# Shaping a minibinder against plant eIF5A

Target, eukaryotic translation initiation factor 5A (eIF5A) from a flowering plant: MSDEEHQFESKADAGASKTFPQQAGTIRKNGYIVIKNRACKVVEVSTSKTGKHGHAKCHFVAIDIFNGKKLEDIVPSSHNCDVPHVNRTDYQLIDISEDGFVSLLTESGGTKDDLKLPTDDTLLTQIKDGFAEGKDLVVTVMSAMGEEQICALKDIGPK

Starting design, a 64-residue minibinder: DHLNPAEYEEGRAYALRFFRLLEDGSEESIEEARQLILEVRRRFSQRKAREVFEMFKAMQRAAQ

The predicted pose of the binder on its target:
Amino acid sequence: MSDEEHQFESKADAGASKTFPQQAGTIRKNGYIVIKNRACKVVEVSTSKTGKHGHAKCHFVAIDIFNGKKLEDIVPSSHNCDVPHVNRTDYQLIDISEDGFVSLLTESGGTKDDLKLPTDDTLLTQIKDGFAEGKDLVVTVMSAMGEEQICALKDIGPK
Amino acid sequence: DHLNPAEYEEGRAYALRFFRLLEDGSEESIEEARQLILEVRRRFSQRKAREVFEMFKAMQRAAQ
Repeated sequence: MSDEEHQFESKADAGASKTFPQQAGTIRKNGYIVIKNRACKVVEVSTSKTGKHGHAKCHFVAIDIFNGKKLEDIVPSSHNCDVPHVNRTDYQLIDISEDGFVSLLTESGGTKDDLKLPTDDTLLTQIKDGFAEGKDLVVTVMSAMGEEQICALKDIGPK
Repeated sequence: DHLNPAEYEEGRAYALRFFRLLEDGSEESIEEARQLILEVRRRFSQRKAREVFEMFKAMQRAAQ
């Protein structure tokens, strides 16, 4: 097994599929669905039939979990949809650089330096203010389909 | 606004201790490393603390 340049084919191979199939009729509110190549959280599902002998169709209204845009899809109830694997990982905040990148401590003892502060004004302000006050801050990073974003702040307080 | 020579040697000692704790990787060592982050942030200004953590990151890169 090669560990040199392991990200080359390994994201596709070692990480398995970014999505898994699930029948549309089984996807519920607060579940996830891929629409237009975006990882989305379902906020509404409705079902309708066409005619006396029509097949049920699911109408999904969902929110892109990274950019917050609303997306919709209509899929036959019996068809498979792609469902993203969505992960949340907590990291301690080490530092905020002048260009807005953060340094995070992983649970395995490594560092993660490739994320920017979030664009949500409330969360951004909370992180900046808490860090400036010397608080021990833990951030939650959401990841799906090759994208990552700081999505929450946990104020652990001094230990 | 930058580490002076004495502060640089102190900061380097912190960075090395941080590196060794994370290299050990036990739960106890990682918790001590979390506390060390806070200690460095209290000891130095934000700008100087950043320099200390950059020394640590350089140690990690060199060890890979």

The site centers on the target's strands, including Q92 to S97, L105 and T111. Around them lie F131, on a helix, and the acidic loop residues E98, D113 and D136. The binder meets this surface mainly with helices 2 and 3. Below, residues numbered above 90 belong to the target, and all others to the binder.

Every structure and binding outcome here is computed, and nothing is measured. Each round changes the best design so far, called the reference, and is compared with it.

## Round 1: R34S/R50D

Q: The binder's R34 hydrogen-bonds to the target's Q92 and rests against L105, while R50 forms salt bridges with D95 and E98. What does R34S/R50D do?

A: By the model, the variant is far less likely to bind, and it has no reliable placement. Putting aspartate beside D95 and E98 plausibly turns attraction into repulsion, though R34S may contribute.

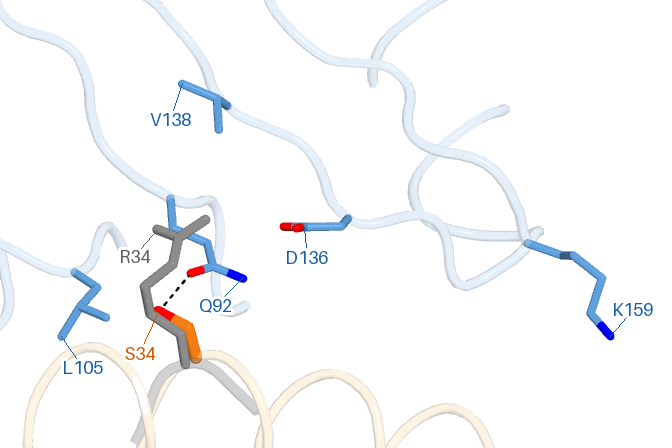
R34S near the target's Q92, L105 and D136, with the old side chain gray, the new one orange and target residues blue. Only one of the repeated predictions is pictured each time, with dashes for its possible hydrogen bonds; a bond that most other predictions lack is treated as absent in the text.

## Round 2: L38V/F56L

Q: L38 leans on the target's D136, and F56 on T111. How does L38V/F56L fare?

A: Predicted binding becomes less likely. V38 still reaches D136 and F53 adds contact with D95, but L56 has no lasting partner. Leucine may be too small to cover T111 as the ring does.

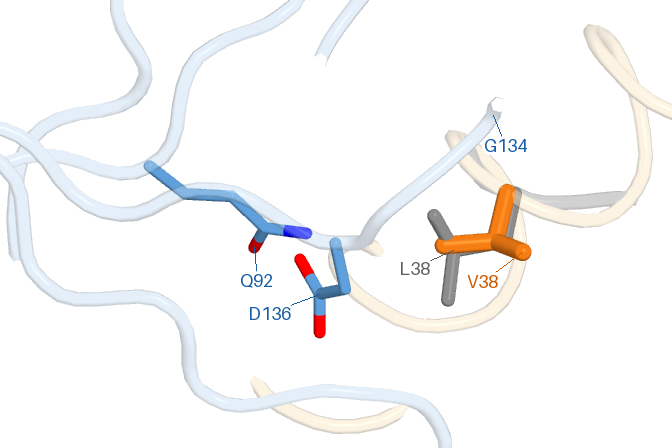
L38V beside the target's Q92, G134 and D136.

## Round 3: F56V/K57L

Q: Next to F56 and its contact with T111, K57 hydrogen-bonds to the target's S103 and pairs with D113. What follows from F56V/K57L?

A: The modelled chance of binding falls sharply, and no dependable complex emerges. Leucine can make neither the hydrogen bond nor the salt bridge, and valine has little reach, so either change could be responsible.

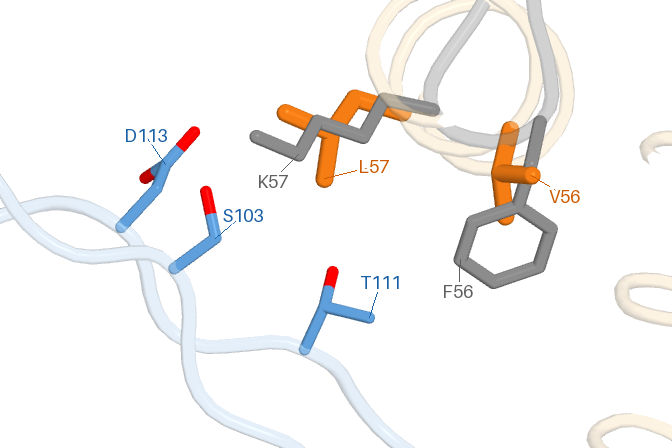
F56V/K57L with the target's S103, T111 and D113.

## Round 4: I37P/L38K

Q: In helix 2, I37 sits against the target's I94 and L105, and L38 against D136. What about I37P/L38K?

A: This pair is much less likely to bind in the model, which cannot place it with confidence. Lysine might suit D136, but a mid-helix proline breaks backbone hydrogen bonding and is the likelier cause.

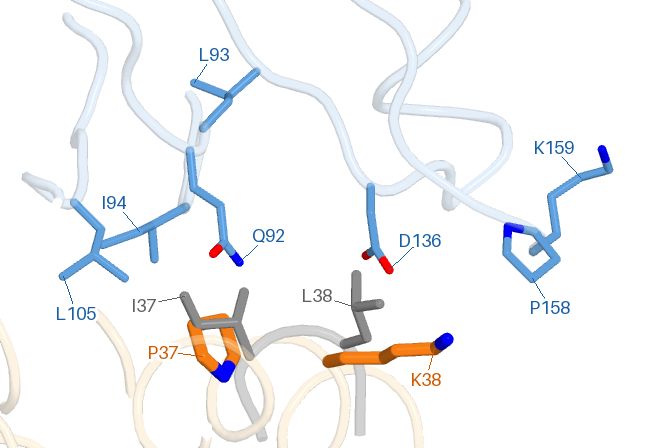
I37P/L38K among the target's Q92, I94, L105 and D136.

## Round 5: R34T/R41A

Q: R34 holds the target's Q92, while R41 lies against F131 and hydrogen-bonds to the backbone of K135. How does R34T/R41A compare?

A: Binding is predicted to be far less likely, with the binder's position uncertain. Alanine lacks arginine's reach and polar tip, which may release the F131 region, but its effect cannot be separated from R34T.

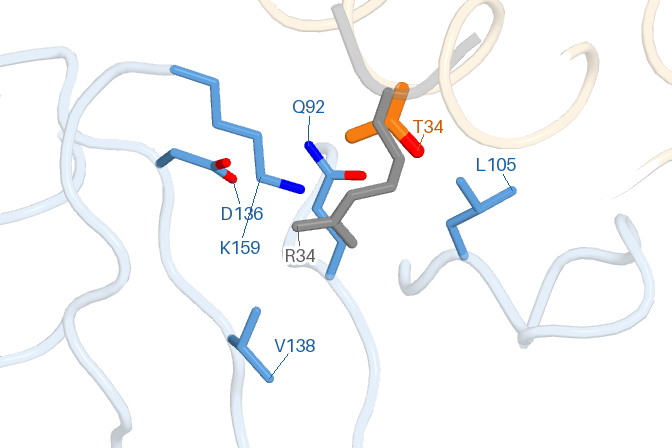
R34T overlaid on the earlier design's pose, near the target's Q92, L105 and D136.

## Round 6: R34Q/Q46K

Q: R34 engages the target's Q92 and L105, and Q46 in helix 3 touches F131. What comes of R34Q/Q46K?

A: The model rates binding as much less likely and finds no convincing arrangement. Both new side chains remain long and polar, and the old contacts do not explain so large a drop.

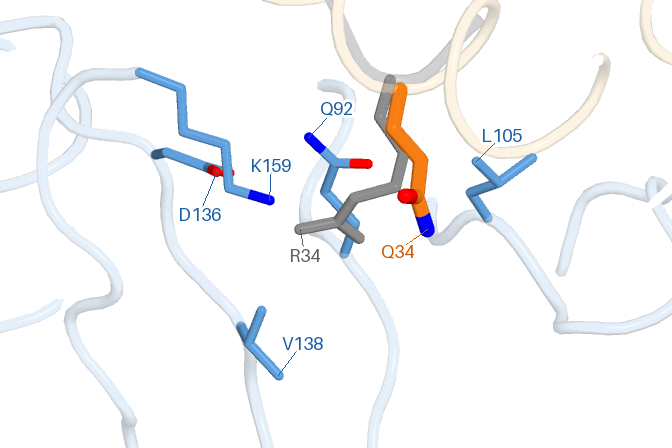
R34Q near the target's Q92, L105 and D136.

## Round 7: R41N/F56M

Q: R41 reaches the target's F131 and K135, and F56 covers T111. What is the effect of R41N/F56M?

A: The computed likelihood of binding drops steeply, leaving no trustworthy pose. Asparagine is probably too short to reach the K135 backbone, and methionine lacks a flat ring to lay over T111.

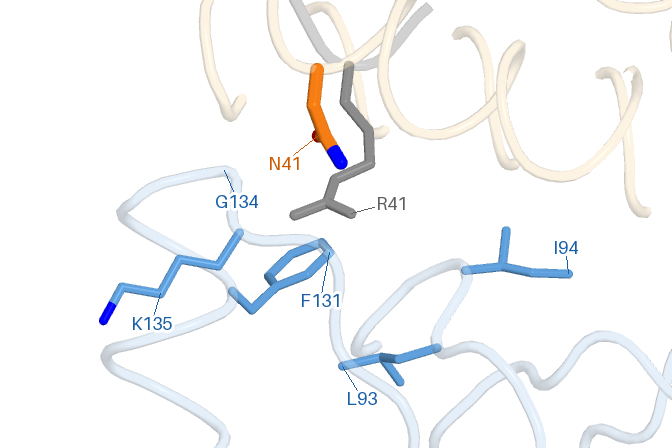
R41N beside the target's I94, F131 and K135.

## Round 8: E27P/I37V

Q: E27 makes no persistent contact with the target, while I37 meets I94 and L105. Where does E27P/I37V lead?

A: The variant is more likely to bind, by the model, and becomes the reference. P27 stays clear of the target, and V37 now touches Q92. In helix 3, Q46 gains hydrogen bonds to D95 and the I96 backbone, and K57 settles against T111.

The smaller valine may let the helices seat differently, and proline may steady the start of helix 2, where it is easily accommodated. Neither change is tested alone.

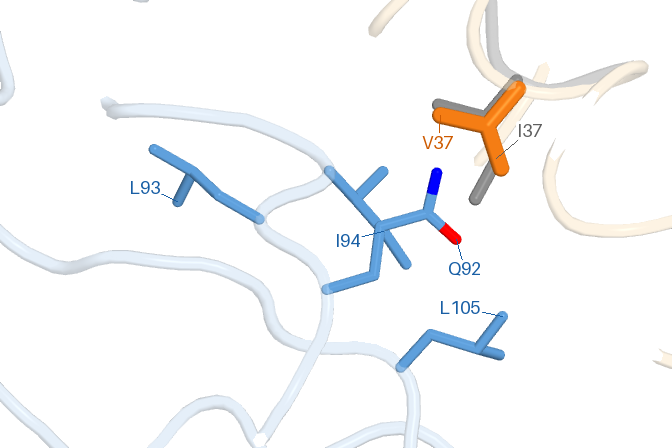
I37V among the target's Q92, I94 and L105.

## Round 9: R34Y/K57T

Q: In the new reference, R34 contacts the target's Q92 and forms a salt bridge with D136. K57 engages S103, T111 and D113. What does R34Y/K57T do?

A: The model finds binding far less likely and cannot settle on a complex. Both changes remove a positive charge facing an aspartate, and threonine is probably too short to span S103 and D113.

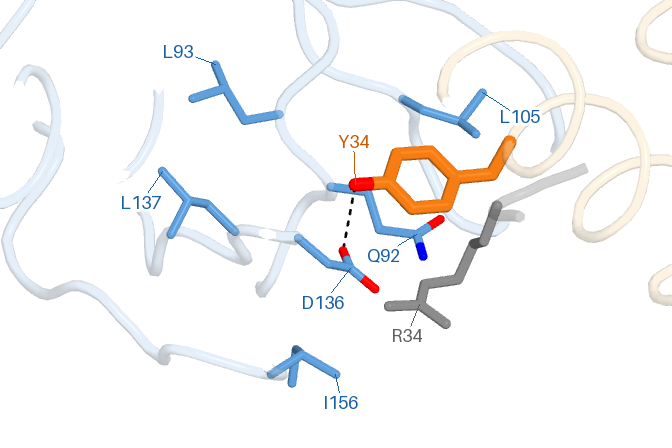
R34Y near the target's Q92, L105 and D136.

## Round 10: R34E/L38I

Q: R34 pairs with the target's D136, which L38 also touches. How does R34E/L38I fare?

A: Predicted binding is much less likely, with no reliable pose. In this reference, glutamate may be repelled by D136, or the branched isoleucine may fit poorly. The pair leaves the cause open.

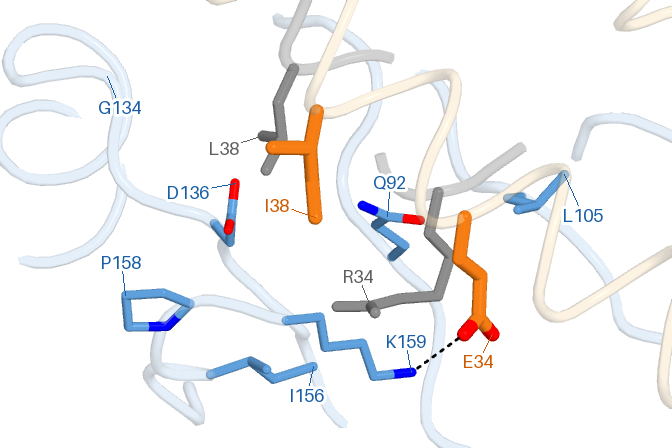
R34E/L38I with the target's Q92, L105 and D136.

## Round 11: F53H/K57N

Q: F53 rests on the target's I94, and K57 links to S103, T111 and D113. What happens with F53H/K57N?

A: By the model, this design is far less likely to bind. H53 only grazes I94, N57 only brushes T111, and contacts shift around Q92, S108 and G109. Polar histidine seems a poor partner for I94, and asparagine cannot supply the salt bridge to D113.

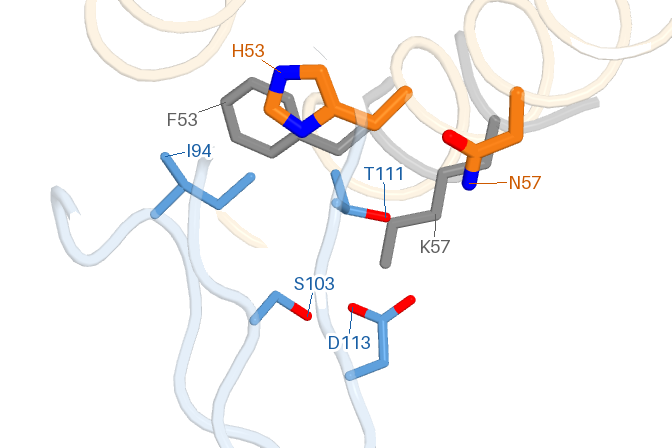
F53H/K57N with the target's I94, S103, T111 and D113.

## Round 12: L22Y/A33M

Q: L22 in helix 1 touches the target's L105 and G109, while A33 has no regular partner. What about L22Y/A33M?

A: Binding becomes more likely in the model, and this design takes over as the reference. Y22 keeps the G109 contact, and M33 reaches L105 and G109. I30 meets S108, V37 meets I94, and Q60 hydrogen-bonds to T111.

Methionine plausibly fills space that alanine leaves empty beside the hydrophobic L105, though the gain belongs to the pair.

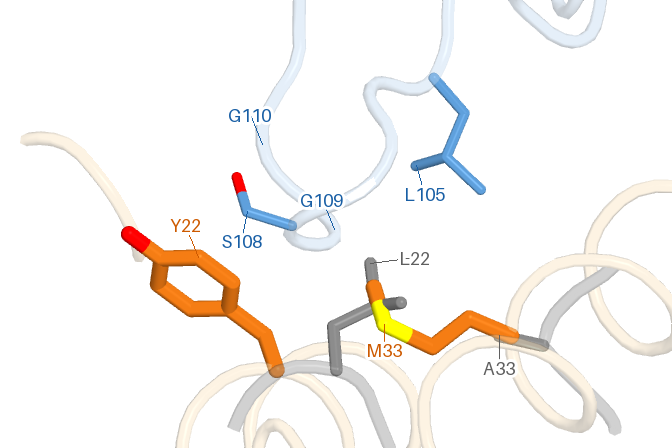
L22Y/A33M near the target's L105, S108 and G109.

## Round 13: Y22F/M33P

Q: Y22 lies against the target's G109, and M33 against L105 and G109. What follows from Y22F/M33P?

A: The predicted chance of binding falls a long way. F22 touches S108 and G109, but P33 scarcely reaches L105, and I30, F56 and Q60 lose contacts with S108 or T111. Proline probably distorts helix 2 as well as giving up methionine's bulk.

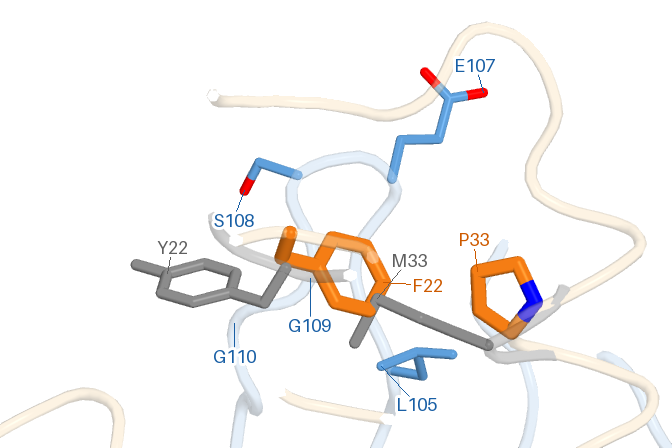
Y22F/M33P near the target's L105, S108 and G109.

## Round 14: F56Y/K57R

Q: F56 covers the target's T111, and K57 engages S103, T111 and D113. How does F56Y/K57R compare?

A: The variant is about as likely to bind, by the model, so the reference stays. Y56 keeps T111 and hydrogen-bonds to the G109 backbone. R57 retains only the D113 salt bridge, and Q60 loses its hydrogen bonds. Keeping the ring and the charge may be enough to offset those losses.

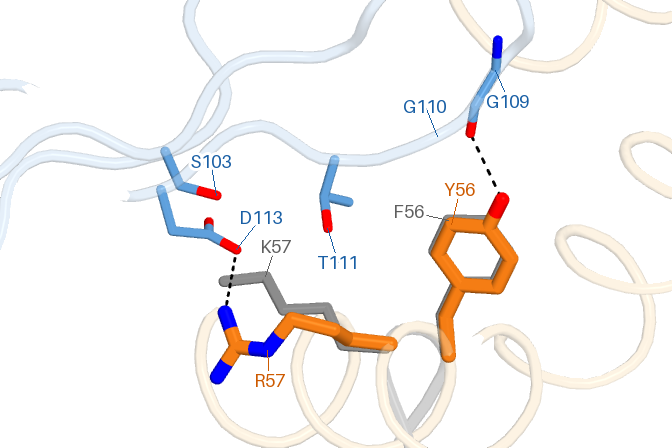
F56Y/K57R with the target's S103, G109, T111 and D113.

## Round 15: R34E/Q60L

Q: R34 now contacts only the target's Q92, and Q60 hydrogen-bonds to T111 and the G109 backbone. What does R34E/Q60L do?

A: The modelled likelihood of binding hardly moves, and the reference is kept. L60 rests on G110, while E34 preserves the Q92 contacts, including a hydrogen bond made through its own backbone.

Unlike in round 10, this reference has no salt bridge from R34 to D136 to lose, and L38 is left intact. Either difference could explain why R34E is tolerated here.

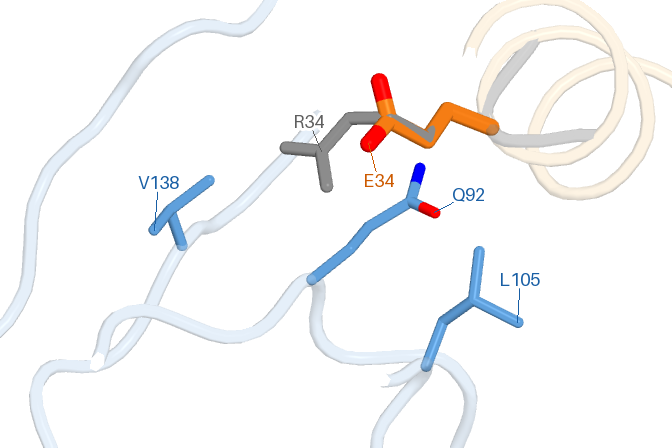
R34E beside the target's Q92, L105 and V138.

## Round 16: R41K/F53Y

Q: R41 lies against the target's F131 and hydrogen-bonds to the backbones of F131 and K135. F53 sits on I94. What comes of R41K/F53Y?

A: The model judges binding less likely. Y53 keeps I94, but K41 bonds to the L93 backbone instead. Q46 swings from D95 and I96 to the F131 backbone, and R50 loses E98. Arginine's broad, branched tip may matter beyond its charge, although F53Y could share the cost.

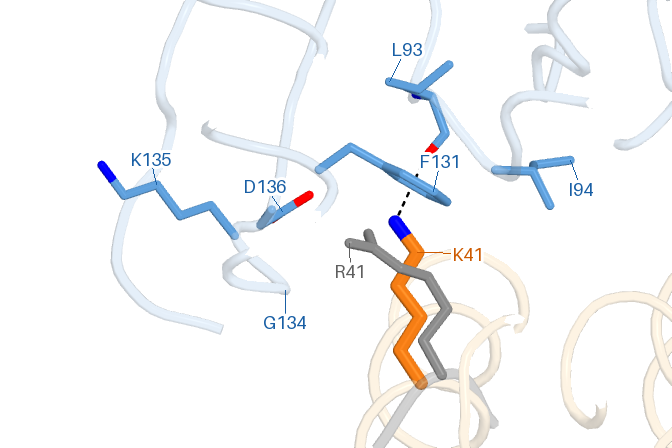
R41K among the target's L93, F131 and K135.

## Round 17: F53M/Q60R

Q: F53 contacts the target's I94, and Q60 bonds to G109 and T111. What is the effect of F53M/Q60R?

A: Predicted binding is essentially unchanged, and the reference stands. M53 still covers I94, while R60 lies along G110 and hydrogen-bonds to T111. F56 loses T111 and K57 loses S103. Position 53 appears to need hydrophobic bulk more than a ring.

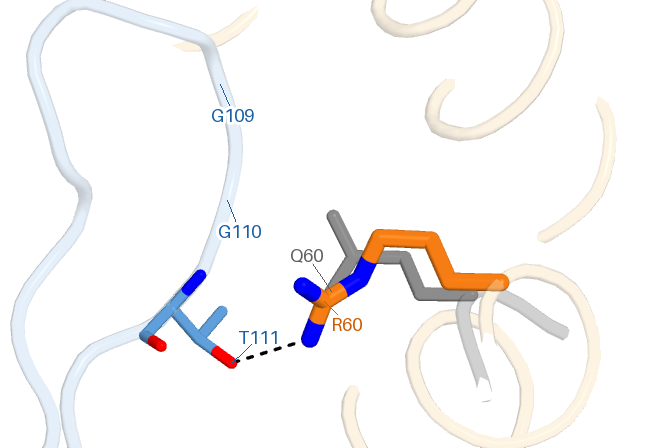
Q60R beside the target's G109, G110 and T111.

## Round 18: L38D/R41M

Q: L38 leans on the target's D136, and R41 holds F131 and K135. How does L38D/R41M fare?

A: This variant is much less likely to bind, according to the model. D38 hydrogen-bonds to Q92 but brings its negative charge close to D136. M41 touches I94 and F131 without arginine's hydrogen bonds, and Q46 and R50 shift as in round 16. Repulsion and lost backbone bonding probably both contribute.

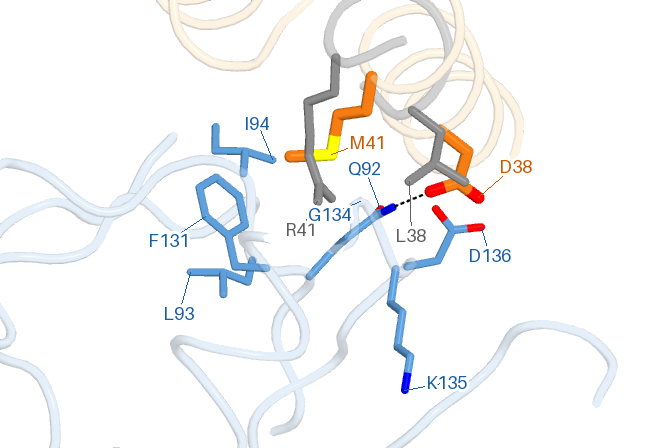
L38D/R41M with the target's Q92, I94, F131, K135 and D136.

## What this target wants from a binder

The best design is the one from round 12, carrying L22Y/E27P/A33M/I37V. By the model, it is far more likely to bind than the start, and its interface is predicted with confidence.

Final design: DHLNPAEYEEGRAYALRFFRLYEDGSPESIEEMRQLVLEVRRRFSQRKAREVFEMFKAMQRAAQ

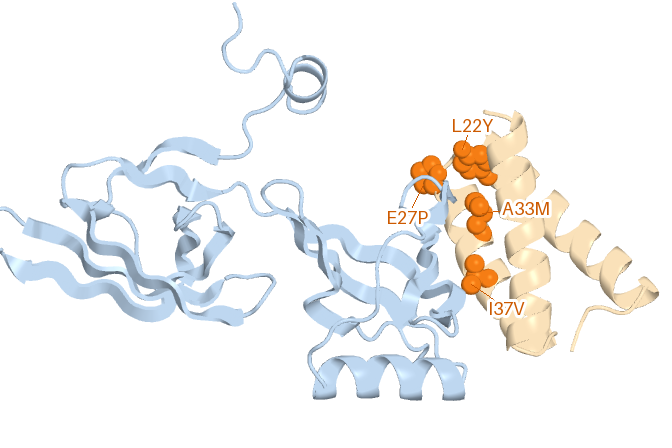
The whole final complex, with the target pale blue, the binder pale orange and side chains that differ from the start as orange spheres.

Since changes always come in pairs, preferences at single positions are inferences. The predictions favor hydrophobic cover over the target's strands: M33 on L105, with Y22 alongside at G109, a compact V37 and a bulky F53 or M53 on I94, and an aromatic ring at 56 by T111.

Around that core, they favor long, positive side chains. The binder's R47 and R50 face the acidic D95 and E98 patch, and lysine or arginine at 57 pairs with D113. R41 bonds to the backbone at F131 and K135, and every variant replacing it fares worse. Q46 adds hydrogen bonds to D95 and I96.

Position 60 looks permissive. Position 34 accepts glutamate in the final background, though every earlier variant changing it does poorly. The predictions argue against acidic residues at 38 or 50, uncharged residues at 57, histidine at 53, and proline in the middle of helix 2.